User: A phenylalanine sits amid the charged side chains of one helix in this site. The target is an Enterococcus protein, the HTH-type transcriptional regulator Rgg C-terminal domain-containing protein.

Target sequence: MRNTPTREDILKIQKYLFEKEQFFHYEFSLFNNFLNYFNPDFVLILIPTIDNYLDSVNDLVEYQLERITLYINLGYYFFYKDNLTELKKINSILKKLVNNYYLQLTVEQLYKYQLLSDVATNNLMMDKYQKLKDIGLGQLFEQVKNKYTKSK

Starting minibinder: DLREIYQALLAEHRRVYLAYRAKRDPSPEETAEYERRMRRIRRRAVEVYDAALDNDDEELIDYLAR

The two are predicted to dock like this:
Amino acid sequence: MRNTPTREDILKIQKYLFEKEQFFHYEFSLFNNFLNYFNPDFVLILIPTIDNYLDSVNDLVEYQLERITLYINLGYYFFYKDNLTELKKINSILKKLVNNYYLQLTVEQLYKYQLLSDVATNNLMMDKYQKLKDIGLGQLFEQVKNKYTKSK
Amino acid sequence: DLREIYQALLAEHRRVYLAYRAKRDPSPEETAEYERRMRRIRRRAVEVYDAALDNDDEELIDYLAR
Repeated sequence: MRNTPTREDILKIQKYLFEKEQFFHYEFSLFNNFLNYFNPDFVLILIPTIDNYLDSVNDLVEYQLERITLYINLGYYFFYKDNLTELKKINSILKKLVNNYYLQLTVEQLYKYQLLSDVATNNLMMDKYQKLKDIGLGQLFEQVKNKYTKSK
Repeated sequence: DLREIYQALLAEHRRVYLAYRAKRDPSPEETAEYERRMRRIRRRAVEVYDAALDNDDEELIDYLAR
């Protein structure tokens, strides 16, 4: 078992998550860690349960930082799945969260958000992000650029 | 067939979710009905997952986990 789960493993994780009436931190972490392996239909069904969890923990800074991390990941997930409606919804939520917590975010998270936001608003400027290589985000930028230019 | 059942569950979920999310001030009764419908959809989806796993239905597993 290397780093790639089988399709059967993914289906078992999906089953486990669907059986939960309510998420706690463990289920939230499991969803976030495996997000890129899930199909969009499953992700869309879980959004209400995730929203309920995030609302239940909204008064602690560490959970808000974790919320920002998840929403960044969901934003990129929906971008790669060509779901512009959900990407724009996520971006509007992220704008408020980032404005409230920007002093607690890493440079990496801020650049990931800024890149996502420019994509979501159709304002991606290629020269703005040349320095992403210096902070280890060069591969992310190239993947986003390639996808974004194909969708034009 | 099980794939068609699952697709119908996804469509029902989307309609129910979007209708509930559009409410500005849902009543406790509206919230309870919403939660009941979502639980039912998830339980029925789990039944499809169990059928695929129990029967080792590789094509359905591939579809459900793609």

How does the binder meet that phenylalanine?

Expert: Target F18 lies against R42, A45, V46 and Y49 on the binder's second helix. Binder helix 1 rests near target D41 and I45, and helix 3 near target R7 and L11. All the complexes here are models, and every binding outcome is predicted from them rather than measured.

User: What does E35H do in binder helix 2?

Expert: Predicted affinity rises, and this mutant becomes the running best. The glutamate has no stable partner, whereas histidine rests against target P48 and N52. Binder Y34 also reaches that proline. The ring plausibly suits this uncharged patch better than a carboxylate does.

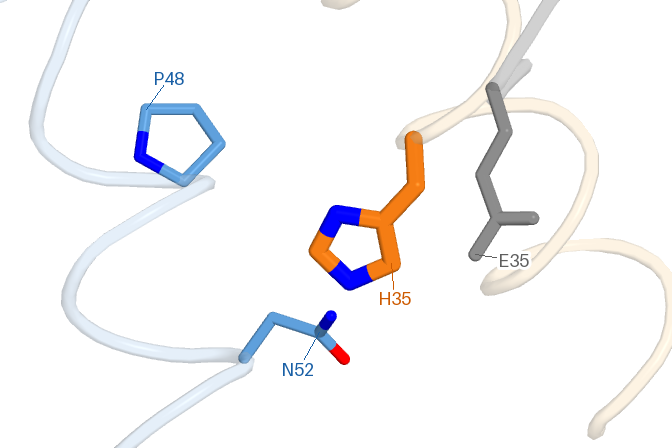
E35H beside target P48 and N52, with the old side chain gray, the new one orange and target residues blue. Only one of the repeated predictions is pictured each time, with dashes for its possible hydrogen bonds; the description keeps to bonds found in a majority of the models.

User: And Y63S, in helix 3?

Expert: It is expected to hurt, so tyrosine stays. Neither residue holds a lasting contact with the target, leaving no direct explanation. Binder H13 and Y34 lose their packing on target L44 and P48, which may reflect a shift in how the binder sits.

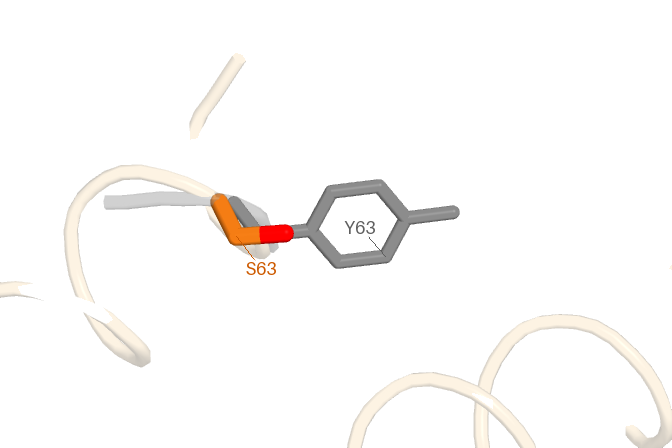
Y63S, with no target residue near enough to draw.

User: How does V46A fare in helix 2?

Expert: Predicted affinity falls sharply, and the edit is dropped. Valine fits against target K15, F18 and E19, while alanine only grazes them. Removing two methyl groups probably leaves a gap beside the phenylalanine ring.

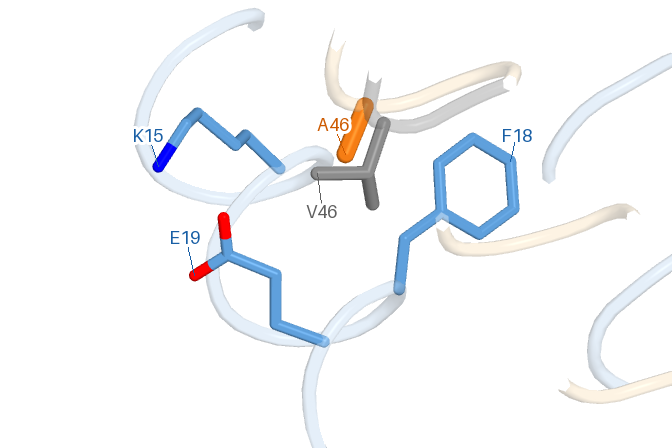
V46A with target K15, F18 and E19.

User: What about I61V, in helix 3?

Expert: The prediction is essentially unchanged, and the running best keeps isoleucine. Both side chains touch target R7, E8 and L11, so the extra carbon seems to add little.

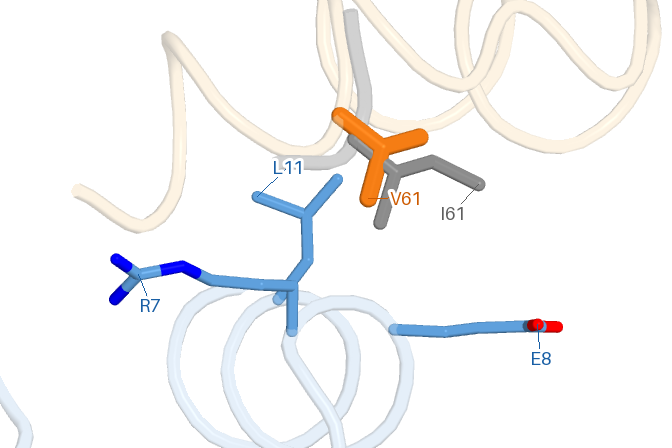
I61V with target R7, E8 and L11.

User: What comes of Y49F+L53V+I61F, across helices 2 and 3?

Expert: This mutant is far inferior by the score and is set aside. All three original residues touch target L11, and binder Y49 also hydrogen-bonds to target Q14, which phenylalanine cannot do. The mutant has no reliable placement on the target, so its contacts are unknown and no single edit can be blamed.

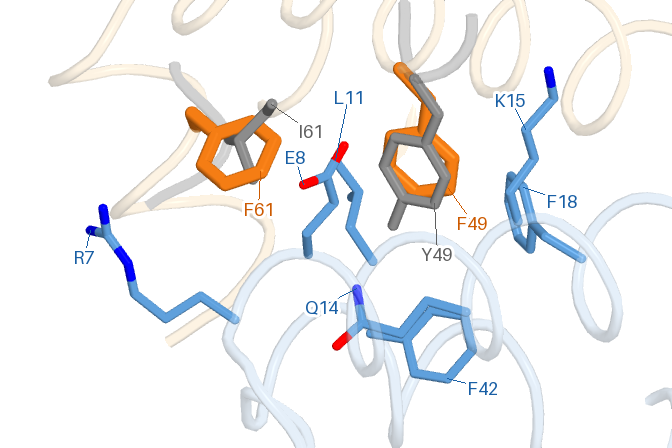
Y49F and I61F among target R7, L11, Q14, K15 and F18.

User: And L10V+R21G+R66N, in helix 1 and at the binder's tail?

Expert: Together they are expected to help, and all three join E35H in the running best. Binder V10 keeps leucine's contact with target D41, and glycine removes a positive charge near target K89. Binder N66 gives up arginine's salt bridge to target D41 but lies against target R7 and hydrogen-bonds to it. Reduced repulsion and a better seated tail are both plausible causes, though their effects cannot be separated.

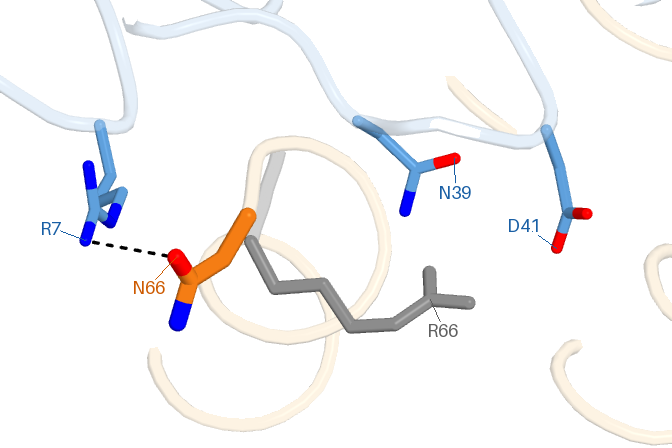
R66N with target R7, N39 and D41.

User: What about Y6S+Y63N+N66Y, in helix 1, helix 3 and the tail?

Expert: Predicted affinity falls steeply, so none is kept. In the running best, binder Y6 skims target N39, D41 and F42, the backbone of binder Y63 bonds to target N39, and binder N66 bonds to target R7. The mutant's position is too uncertain to show which change matters.

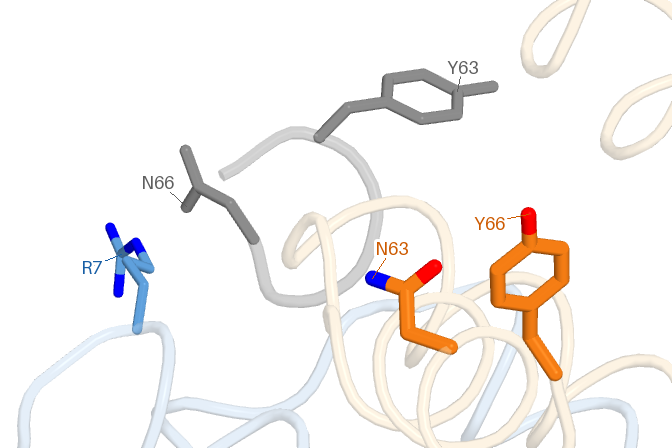
N66Y and Y63N near target R7, with the mutant laid onto the earlier design's pose.

User: What does V46A do in the present running best?

Expert: It is again expected to hurt badly, and valine stays. Close packing against target K15 and F18 dwindles to a light touch. The same result in two backgrounds suggests that this spot needs more bulk than alanine offers.

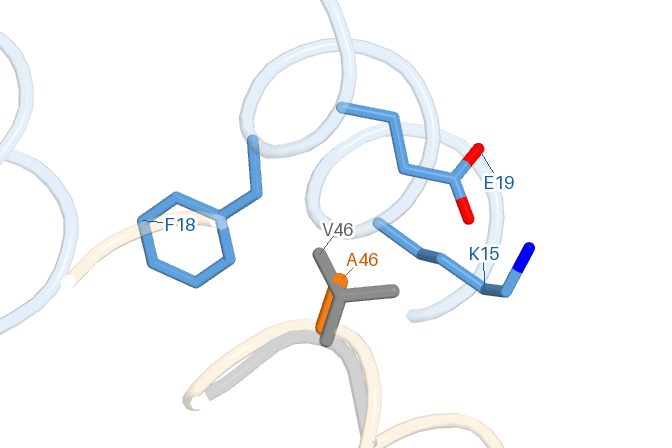
V46A beside target K15, F18 and E19.

User: How about L53I, in helix 2?

Expert: It is inferior by the score, so leucine remains. Leucine spans target E8, L11 and K12, but isoleucine reaches only L11. The two have the same atoms, so the cost probably comes from shape, since isoleucine branches closer to the backbone.

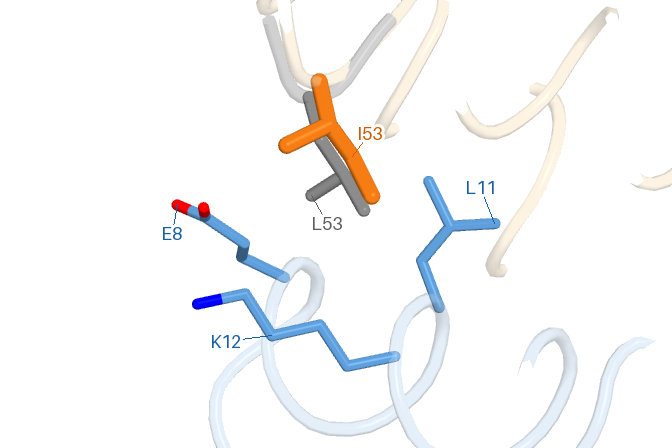
L53I with target E8, L11 and K12.

User: And I61V in this background?

Expert: Predicted affinity holds about level, and the edit is not adopted. Either residue covers target R7 and L11, again suggesting that valine is large enough here.

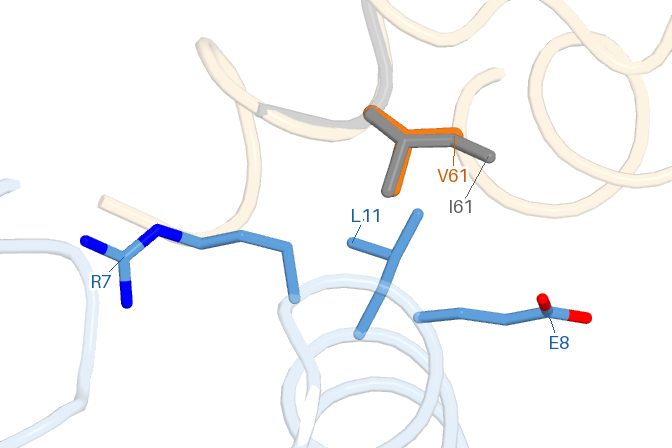
I61V beside target R7, E8 and L11.

User: What happens with V10W+H13W+H35S, in helices 1 and 2?

Expert: Predicted affinity falls, and the running best stands. Binder W10 extends beyond target D41 to F18, F42 and I45. Binder W13 lies on target D41, L44 and I45 but lacks histidine's hydrogen bond to the L44 backbone, while serine loses the contact with target N52. The added bulk may not repay the lost polar contacts, though no edit is isolated.

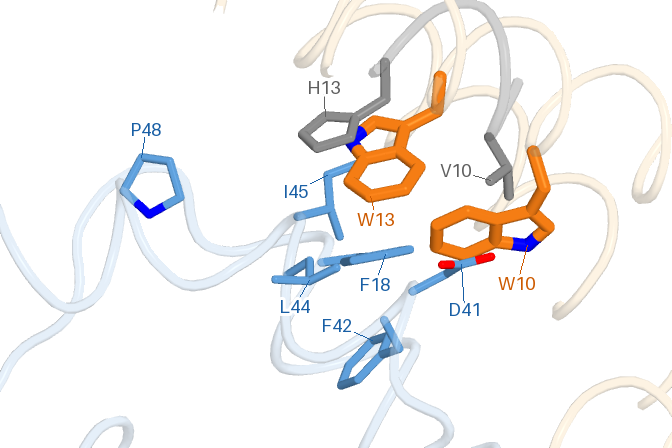
H13W and V10W among target F18, D41, F42, L44, I45 and P48.

User: What about R39A+V46D+N66G, in helix 2 and the tail?

Expert: The combination is expected to hurt greatly and is discarded. Alanine loses arginine's contact with target E21, and glycine loses the hydrogen bond to target R7. Binder D46 forms a salt bridge with target K15, but also puts a negative charge against target F18 and near E19. That probably suits the spot less well than valine, although the other edits may share the cost.

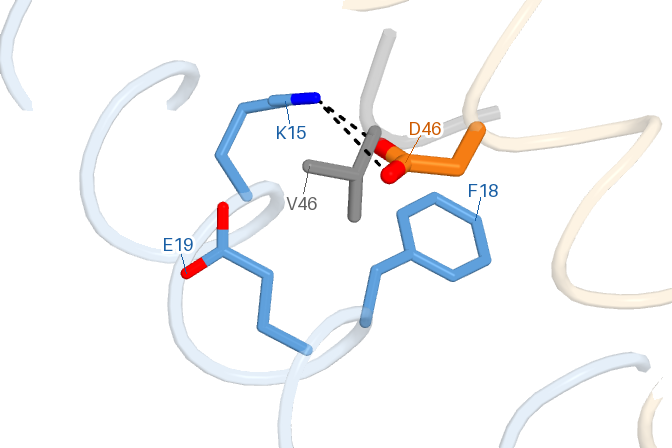
V46D with target K15, F18 and E19.

User: How does A45L do, in helix 2?

Expert: By the score it is inferior, so alanine stays. Both residues touch target F18, but with leucine, binder R42 loses its hydrogen bond to the F18 backbone and its salt bridge to target E21. The larger side chain may disturb the fit nearby.

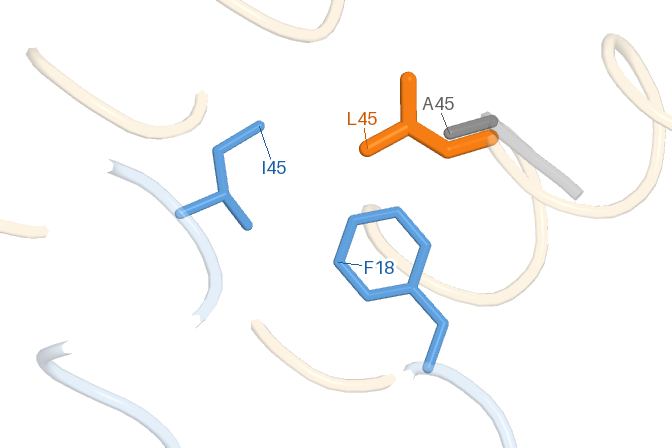
A45L with target F18 and I45.

User: And V10L+D62M+N66L, in helix 1, helix 3 and the tail?

Expert: Predicted affinity falls, and the edits are dropped. The restored binder L10 adds target I45 to its contact with D41. However, binder M62 and L66 only brush target R7, where aspartate makes a salt bridge and asparagine a hydrogen bond. Taking polar partners from that arginine is a likely cost, though the edits are not separated.

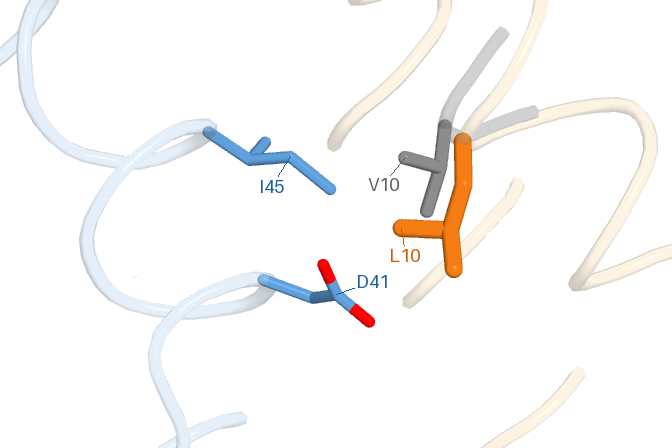
V10L with target D41 and I45.

User: What does Y49W do, in helix 2?

Expert: It is far inferior by the score, and tyrosine is kept. Tyrosine nestles among target L11, Q14, K15 and F18 and hydrogen-bonds to Q14. With tryptophan, no dependable binding arrangement emerges. The larger ring may be unable to match tyrosine's fit and bonding geometry.

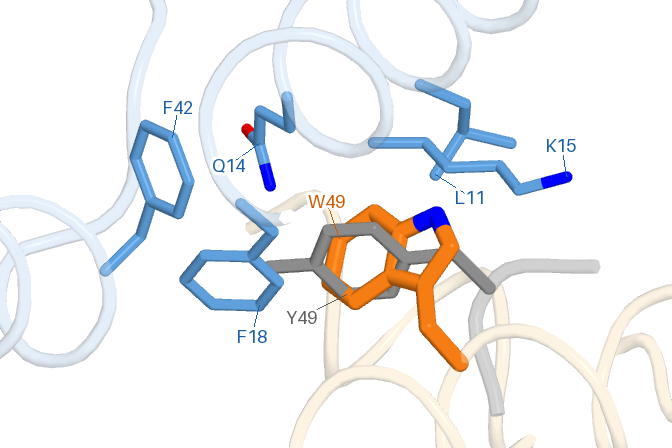
Y49W among target L11, Q14, K15, F18 and F42.

User: How about H35F+L64A+N66S, in helix 2, helix 3 and the tail?

Expert: Predicted affinity falls a long way, leaving the running best as it is. Phenylalanine loses histidine's contact with target N52, and serine loses asparagine's bond to target R7. Binder A64 still touches target L11 and makes backbone hydrogen bonds, but offers less nonpolar surface than leucine. Any of the three could contribute.

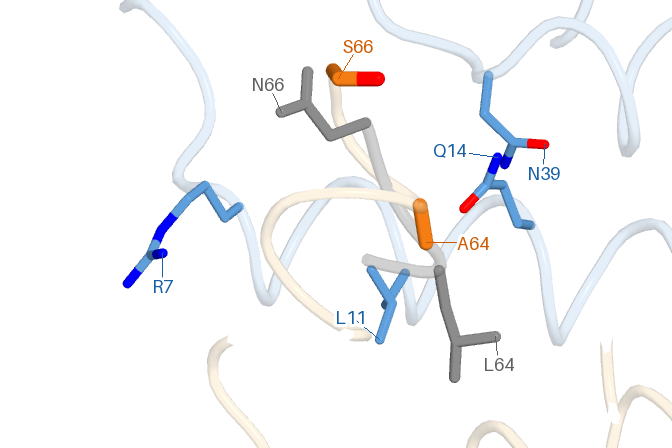
L64A and N66S with target R7, L11, Q14 and N39.

User: And D50V, in helix 2?

Expert: This edit is expected to hurt, so aspartate stays. Valine still touches target K15 but cannot form aspartate's salt bridge, which suggests that the charge matters. Binder R42 also loses its polar links to target F18 and E21.

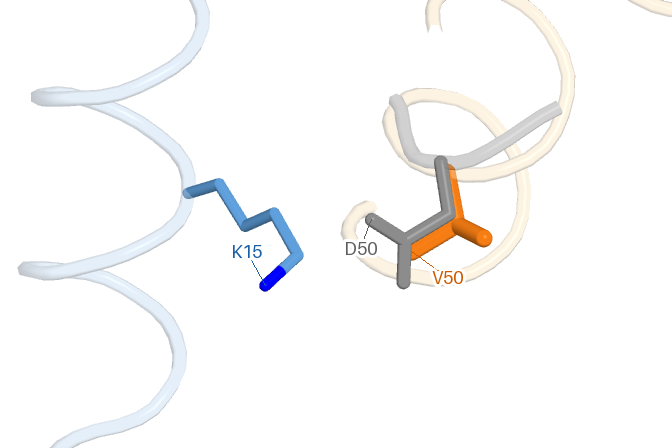
D50V with target K15.

User: Which design is best overall?

Expert: The one carrying L10V+R21G+E35H+R66N. Its predicted affinity is far above that of the start, and its interface is modelled with confidence.

Final sequence: DLREIYQALVAEHRRVYLAYGAKRDPSPEETAEYHRRMRRIRRRAVEVYDAALDNDDEELIDYLAN

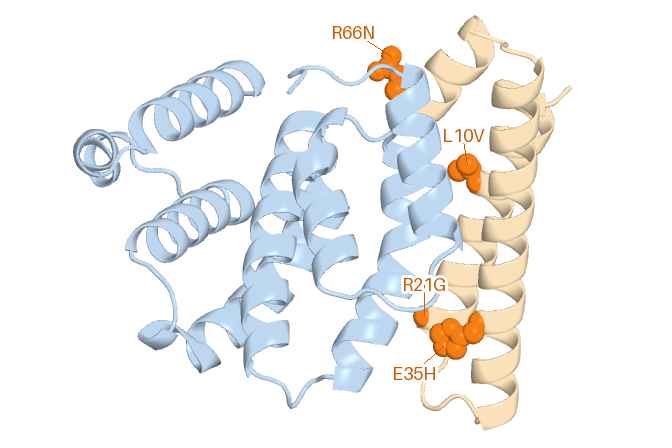
The final complex, with the target pale blue, the binder pale orange and side chains that differ from the start as orange spheres.

User: What does this target want from a binder?

Expert: The predictions favor a closely fitted helix 2 along target L11, K15 and F18. On the binder, that means tyrosine at 49 to pack and hydrogen-bond, valine at 46 to fill the space, a small alanine at 45 and leucine's reach at 53. Position 61 accepts isoleucine or valine.

Around that core, they favor polar partners for the target's charges: binder D50 for target K15 and, less certainly, binder R42 for target E21 and binder D62 and N66 for target R7. Histidine at binder position 35 is expected to help by itself, whereas V10, G21 and N66 have support only as a group.

They argue against shrinking binder V46, enlarging A45 or Y49, making D50 nonpolar or replacing Y63 with serine. The combined edits also caution against putting a charge at position 46 or trading polar contacts for nonpolar bulk.